# Editing a nanobody against a Legionella prophage protein

The target is a putative prophage maintenance system killer protein from Legionella.

Target sequence: MELIFLTVEDVVFIQSEILSNASATDIGKLESALKRAEQYHHYENINDIIELTAIYIIGIAKAHAFPDGNKRTAFLSATYFLDLNGYALEENSELPDIIEKAASGVVDRERLVELLKPYIFSNE

Starting nanobody, numbered sequentially along the chain: QLQLVESGGGLVQAGGSMRLSCAASGSGSVFYEGWHRQAPGKQRELVAAIYNGVTFYDDSVKGRFTISRDNTKNTVYLQMNSLKVEDTAVYYCARWVNDGGLRRYWGQGTQVTVSS

The predicted pose of the binder on its target:
């Protein structure tokens, strides 16, 4: 089964809906962040959906100048990425805090993978 | 083809309450449902959203507004309490779906006017 990756257009769409008066401040940084997940998959053989999701969350959350908008964008982008690949992110009130900690650097990628794992399920 | 219909708007006295409804027809995986508003001469702004069980509220409405969903009616609600004149706007519901790609749908809007 071939993985489906996020496009710049997907994430720009998501961000434009969240931030009523914001424009994309650095498309190049966003593009680099999105390509990083594909590069890990393609060149480093990372196929774990949870790890790729963590790469996306951290990359997207750190790519923009607007802290709150970037975290929500990362969350929604991660949810969409999971759905594209036949997975779901289970509802949990702790997820926003987990994503905030990853975006601020309090939680690194390895720890983020561990924290996300209980909430990611296959849709079958 | 998804269609969204808002209802419940109108004129209300400051301090009052109002409930907006957004009924949807159509199909697709739903990722995001939200309420936006646009006051005269201002840009449309996010008021509240619900996605994957997480709710989000703009700071200006937090504690006063509640977004909720009735899956059996495919309808999203915005309960607005302690209304202020500043809440006067056209309110739009929005929904994102995956139906061969990520797509956004808007309702036609419903006017909310809060009098002092």
């Amino acid at each position: 089964m071939e993985l489906i990756f996020l496009t710049v257009e997907d994430v720009v769409f998501i961000q434009s809906e969240i931030l009523s008066n914001a424009s994309a401040t650095d498309i190049g940084k966003l593009e680099s962040a999105l390509k990083r997940a594909e590069q890990y998959h393609h060149y480093e053989n990372i196929n774990d959906i949870i790890e790729l999701t963590a790469i996306y969350i951290i990359g997207i959350a750190k790519a923009h100048a607007f802290p709150d908008g970037n975290k929500r964008t990362a969350f929604l982008s991660a949810t969409y990425f999971l759905d594209l690949n036949g997975y779901a992110l289970e509802e949990n009130s702790e997820l926003p805090d987990i994503i905030e900690k990853a975006a601020s650097g309090v939680v690194d990628r390895e720890r983020l993978v561990e924290l996300l794992k209980p909430y990611i399920f296959s849709n079958e | 083809q998804l269609q969204l219909v808002e209802s419940g708007g109108g004129l209300v006295q400051a301090g009052g309450s109002m409930r907006l409804s957004c009924a949807a027809s159509g199909s697709g995986s739903v990722f995001y449902e939200g309420w936006h508003r646009q006051a005269p001469g201002k840009q449309r702004e996010l008021v509240a959203a619900i996605y994957n069980g997480v709710t989000f509220y703009d700071d200006s409405v937090k504690g006063r507004f509640t977004i909720s969903r009735d899956n059996t009616k495919n309808t999203v609600y915005l309960q607005m309490n302690s209304l202020k004149v500043e809440d006067t706007a056209v309110y739009y519901c929005a929904r994102w779906v995956n139906d061969g790609g990520l797509r956004r749908y808007w309702g036609q809007g419903t006017q909310v006017t809060v009098s002092s």

All structures and binding outcomes here are computed predictions, not laboratory measurements.

## 1. Trp96Leu

The binder's Trp96, in CDR3, rests against the target's Phe13, Ile14, Glu17 and Leu76. Leucine is predicted to strengthen binding, and this design becomes the incumbent.

Leu96 keeps only Phe13. Elsewhere, binder Asn52 reaches target Phe75, while binder Leu102 gains target Asp10 but loses its backbone hydrogen bond to Tyr80. A smaller hydrophobic side chain may let the surrounding loops settle better.

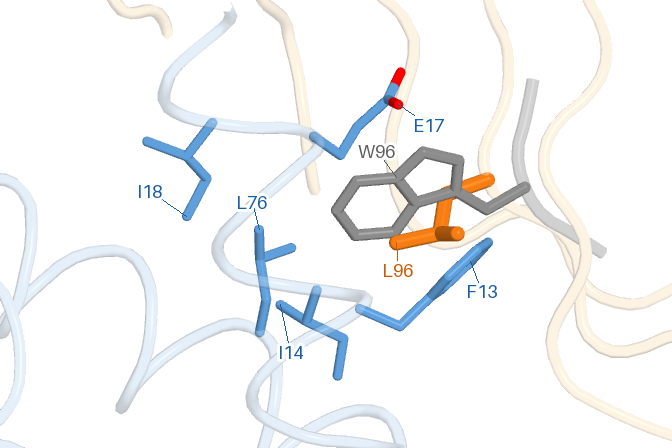
Trp96Leu, with the old side chain gray, the new one orange, and target Phe13, Ile14, Glu17 and Leu76 blue. The close-ups each come from a single predicted structure, whose polar contacts are dashed; the description keeps to bonds found in a majority of the models.

## 2. Tyr32Arg

In the incumbent, CDR1's Tyr32 touches target Glu17. With arginine, predicted affinity is far lower.

No reliable pose emerges, so contacts cannot explain the loss. A nearby acid is evidently not enough to make a positive charge welcome.

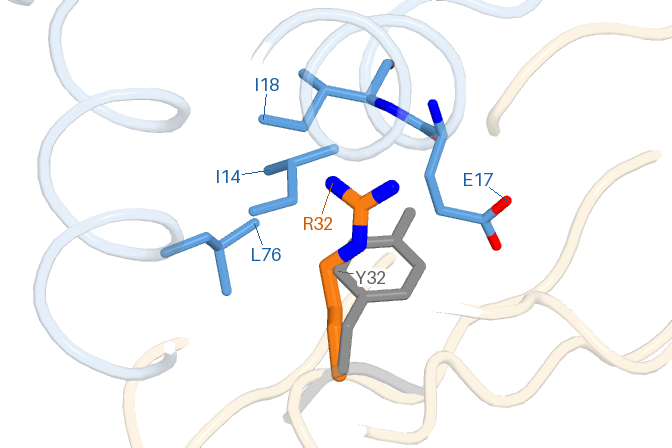
Tyr32Arg laid onto the earlier pose, near target Ile14, Glu17, Ile18 and Leu76.

## 3. Arg103Gln

Arg103 in CDR3 only grazes target Phe13. The edit is predicted to be harmless but brings no gain, so arginine stays.

Glutamine makes the same glancing contact, suggesting that charge matters little here.

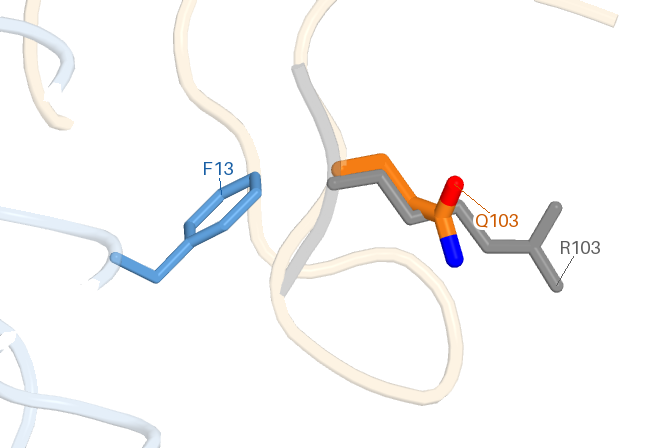
Arg103Gln beside target Phe13.

## 4. Gly53Ala + Arg104Phe

CDR2's Gly53 brushes target Glu91, while CDR3's Arg104 lies against target Phe13 and forms a salt bridge with Glu17. The pair outperforms the incumbent in silico and is carried forward alongside Trp96Leu.

Ala53 meets target Asn92 and Pro96, and neighboring binder Asn52 gains hydrogen bonds to the target backbone at Glu90 and Asn92. Phe104 gives up the salt bridge but still covers Phe13 and Glu17. The added methyl may steady CDR2, and the ring may suit Phe13, but neither edit can be credited alone.

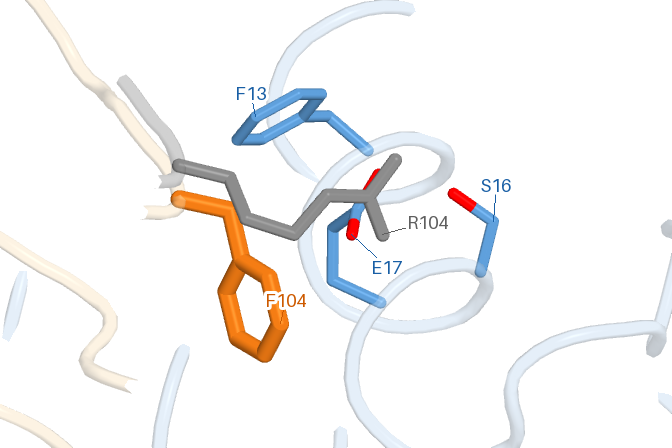
Arg104Phe with target Phe13, Ser16 and Glu17.

## 5. Leu96Gly

Binder Leu96 now contacts target Phe13 and Ile14. The glycine design is predicted to bind much more weakly.

Position 96 loses steady contact and the nanobody shifts, parting its Tyr51 from target Arg72. Removing the side chain probably leaves a hydrophobic gap and loosens CDR3, so trimming bulk here has a limit.

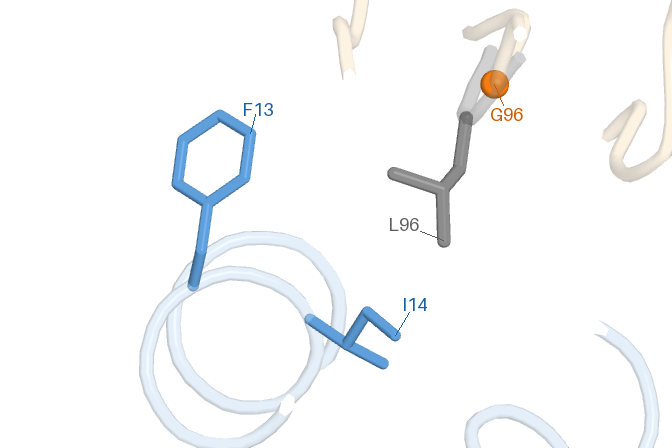
Leu96Gly beside target Phe13 and Ile14.

## 6. Arg103Gly + Phe104Pro

In CDR3, Arg103 skims target Phe13, and Phe104 leans on Phe13 and Glu17. Predicted affinity is essentially unchanged, and the incumbent stays.

In a shifted pose, Gly103 brushes target Asp10 and Pro104 meets Glu9 and Phe13. Binder His36 gains a hydrogen bond to target Glu17, while binder Ser29 loses one to Asp83. These gains and losses may cancel.

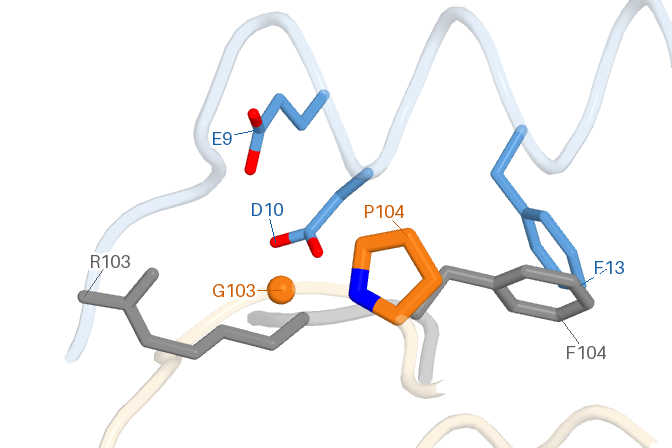
Arg103Gly + Phe104Pro near target Glu9, Asp10 and Phe13, with the old binder laid onto the new pose.

## 7. Asn52Lys + Leu102Lys

CDR2's Asn52 touches target Phe75 and Glu91 besides making its backbone hydrogen bonds. CDR3's Leu102 nestles among target Asp10, Phe13, Ile14 and Tyr80. Together, the lysines are predicted to be very harmful.

Neither holds a steady contact, and the pose moves. Lysine plausibly suits neither short-range backbone bonding nor a largely hydrophobic patch, though the blame cannot be divided.

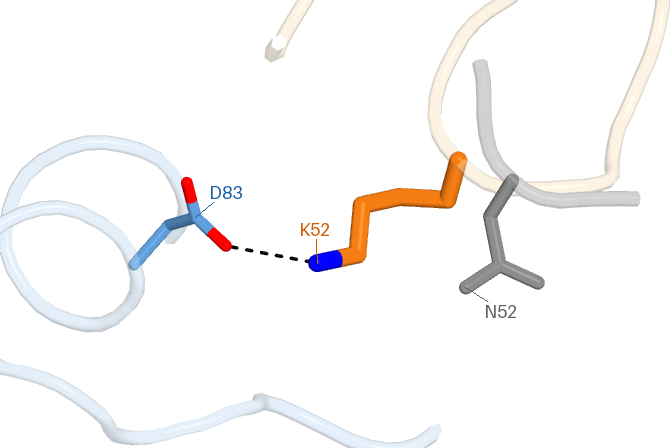
Asn52Lys with target Asp83, the old binder laid onto the new pose.

## 8. Asn52Arg + Gly at 53 (Ala53Gly)

Binder Asn52 bonds to the target loop at Glu90 and Asn92, and Ala53 sits against that loop's Asn92 and Pro96. This design underperforms in silico.

Arg52 contacts target Phe75, Thr79 and Glu91 and bonds backbone to backbone with Asn92, but the Glu90 bond is gone. Gly53 hardly reaches the target, and framework Arg69 loses its salt bridge to Glu91. A looser hold on this loop is the likely cost.

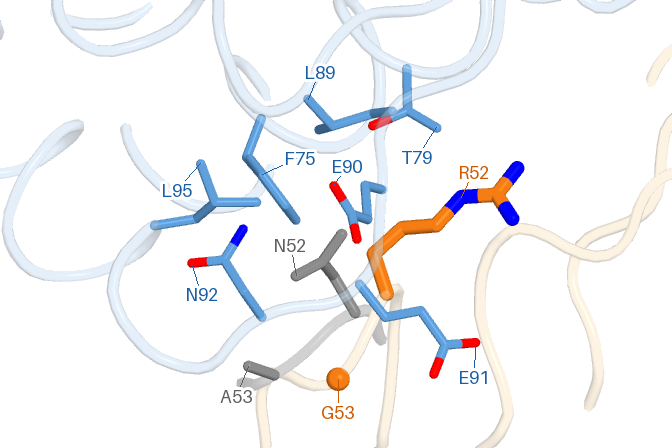
Asn52Arg + Ala53Gly with target Phe75, Thr79 and Leu89 through Asn92.

## 9. Phe56Ile + Asn98Arg

CDR2's Phe56 lies against target Arg72, while CDR3's Asn98 touches target Tyr80 and hydrogen-bonds to Asp83. These edits are predicted to weaken binding sharply.

The complex is too uncertain to interpret. Losing an aromatic partner for Arg72 or a compact one for Asp83 could be responsible.

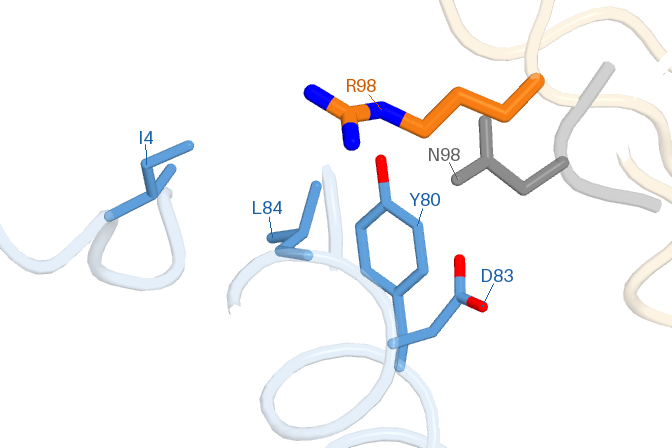
Asn98Arg with target Ile4, Tyr80, Asp83 and Leu84.

## 10. Tyr51Met

Tyr51 in CDR2 spans the target's helical Arg72, Phe75 and Leu76. Predicted affinity is lower with methionine.

Met51 reaches the same residues, but binder Asn52 loses its bond to target Asn92, and Ala53 trades target Pro96 for Glu91. The rigid ring may position its neighbors in a way a flexible chain cannot.

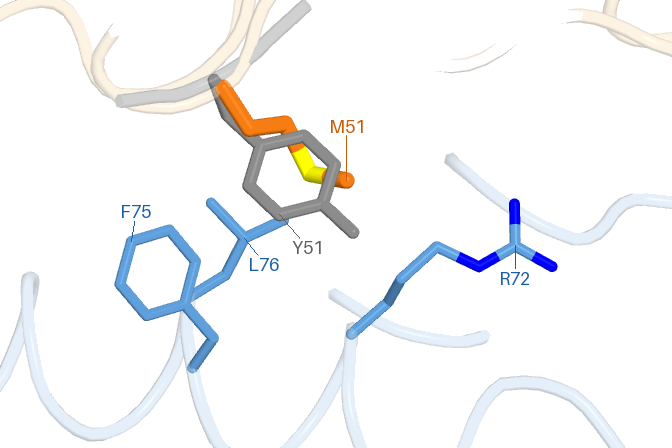
Tyr51Met against target Arg72, Phe75 and Leu76.

## 11. Asn98Tyr

Binder Asn98 combines contact with target Tyr80 and a hydrogen bond to Asp83. Tyrosine is predicted to be harmful.

Tyr98 keeps Tyr80 and adds target Leu84, but the hydrogen bond disappears. The extra hydrophobic contact apparently does not repay that loss.

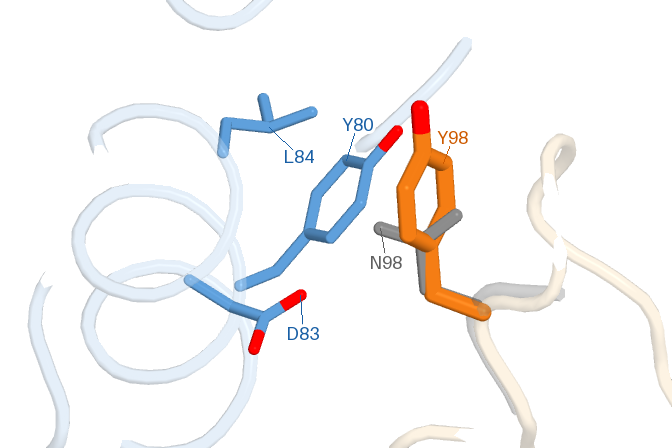
Asn98Tyr with target Tyr80, Asp83 and Leu84.

## 12. Asn52Ser

This edit shortens binder Asn52, the partner of the target backbone at Glu90 and Asn92. The design is predicted to bind more weakly.

Ser52 makes neither hydrogen bond and only skims target Thr79 and Glu91. Although polar, serine is probably too short to reach the same backbone atoms.

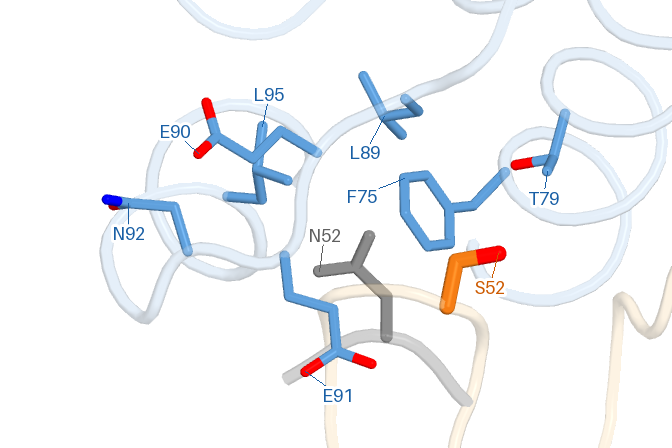
Asn52Ser with target Phe75, Thr79 and Leu89 through Asn92.

## 13. Tyr32Glu + Tyr51Trp

Binder Tyr32 now rests on target Ile18 and Leu76, and Tyr51 on Arg72, Phe75 and Leu76. In silico, the pair underperforms badly.

Glu32 keeps those contacts and even adds a salt bridge to Arg72. However, Trp51 loses Arg72, binder Asn52 loses its Glu90 bond, and Ala53 leaves Pro96. Charge beside hydrophobic residues, extra bulk displacing CDR2, or both may outweigh the new bridge.

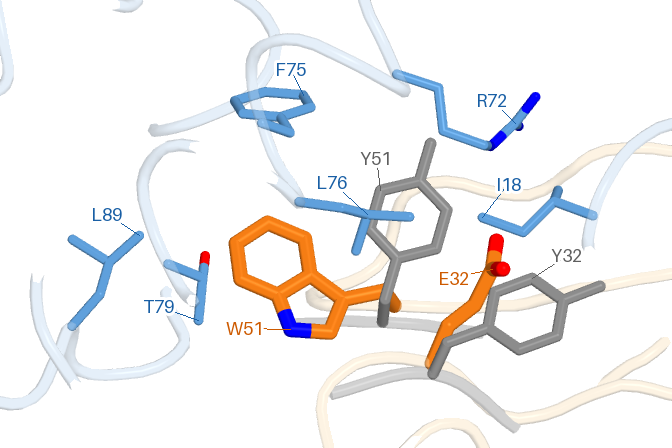
Tyr32Glu + Tyr51Trp with target Ile18, Arg72, Phe75 and Leu76.

## 14. Ser29Arg + Phe31Trp

In CDR1, Ser29 hydrogen-bonds to target Asp83, and Phe31 fits against Thr79, Tyr80 and Asp83. Predicted affinity is much lower after these edits.

The nanobody cannot be placed with confidence. Both side chains grow, so crowding is a possible but unconfirmed cause.

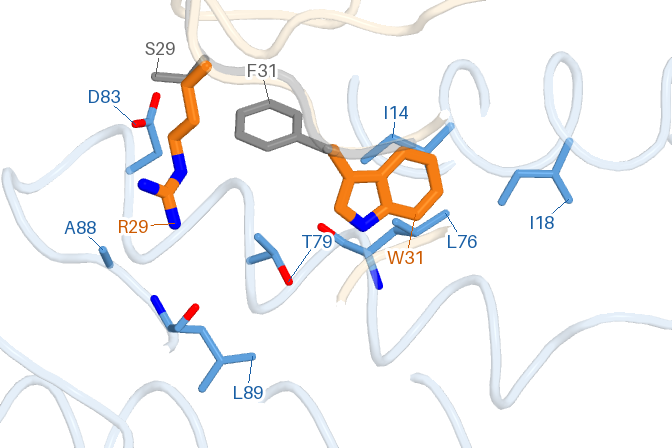
Ser29Arg + Phe31Trp laid onto the earlier pose, near target Leu76, Thr79 and Asp83.

## 15. Asn52Arg

Arginine again replaces binder Asn52, which touches target Phe75 and bonds to the Glu90 loop, but this time Ala53 stays. The edit is predicted to weaken binding greatly.

Arg52 retains only target Glu91, while binder Tyr51 loses Leu76 and Ala53 loses Pro96. The penalty exceeds that of design 8, suggesting that an adjacent glycine gives arginine some room to adjust.

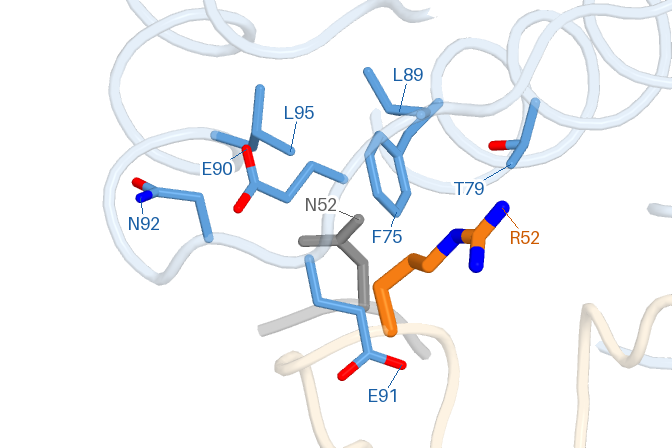
Asn52Arg with target Phe75, Thr79 and Leu89 through Asn92.

## 16. Tyr51Leu + Leu102Met

Binder Tyr51 covers target Arg72, Phe75 and Leu76, while Leu102 fills the patch around target Phe13, Ile14 and Tyr80. The combination is predicted to be severely harmful.

There is no dependable pose to show why. Since both replacements are hydrophobic, shape probably matters at one or both sites.

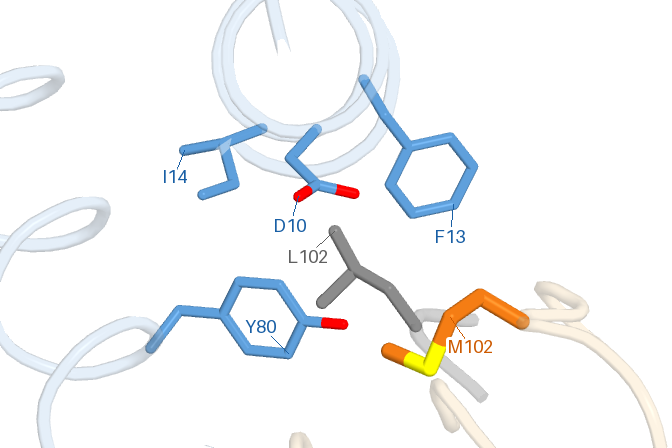
Leu102Met with target Asp10, Phe13, Ile14 and Tyr80.

## What this target wants

The best design overall is design 4, carrying Trp96Leu + Gly53Ala + Arg104Phe. It is predicted to bind far more tightly than the start, with moderate confidence in the modelled interface.

Final sequence: QLQLVESGGGLVQAGGSMRLSCAASGSGSVFYEGWHRQAPGKQRELVAAIYNAVTFYDDSVKGRFTISRDNTKNTVYLQMNSLKVEDTAVYYCARLVNDGGLRFYWGQGTQVTVSS

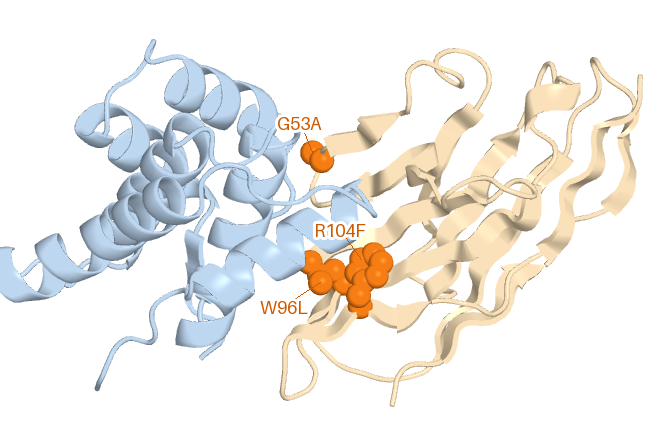
The final complex, with the target pale blue, the binder pale orange, and the side chains from Trp96Leu + Gly53Ala + Arg104Phe as orange spheres.

The predictions favor hydrophobic cover for the target's Phe13 and Ile14, supplied by binder Leu96 and Leu102 with Phe104 alongside. Across the helical surface from Arg72 to Tyr80, they favor the binder's existing aromatics: Phe31, Tyr32, Tyr51 and Phe56. Compact polar residues supply the hydrogen bonds, with Ser29 and Asn98 serving target Asp83, and Asn52, beside a small Ala53, holding the target backbone at Glu90 and Asn92.

Binder position 103 appears tolerant, and 104 may be too. The predictions argue against glycine at 96, arginine at 32, methionine at 51, and replacing Asn52 or Asn98. Support for keeping positions 29, 31, 56 and 102 is less direct, because they change only in pairs. Overall, the models favor preserving fit and hydrogen bonds over adding bulk or charge.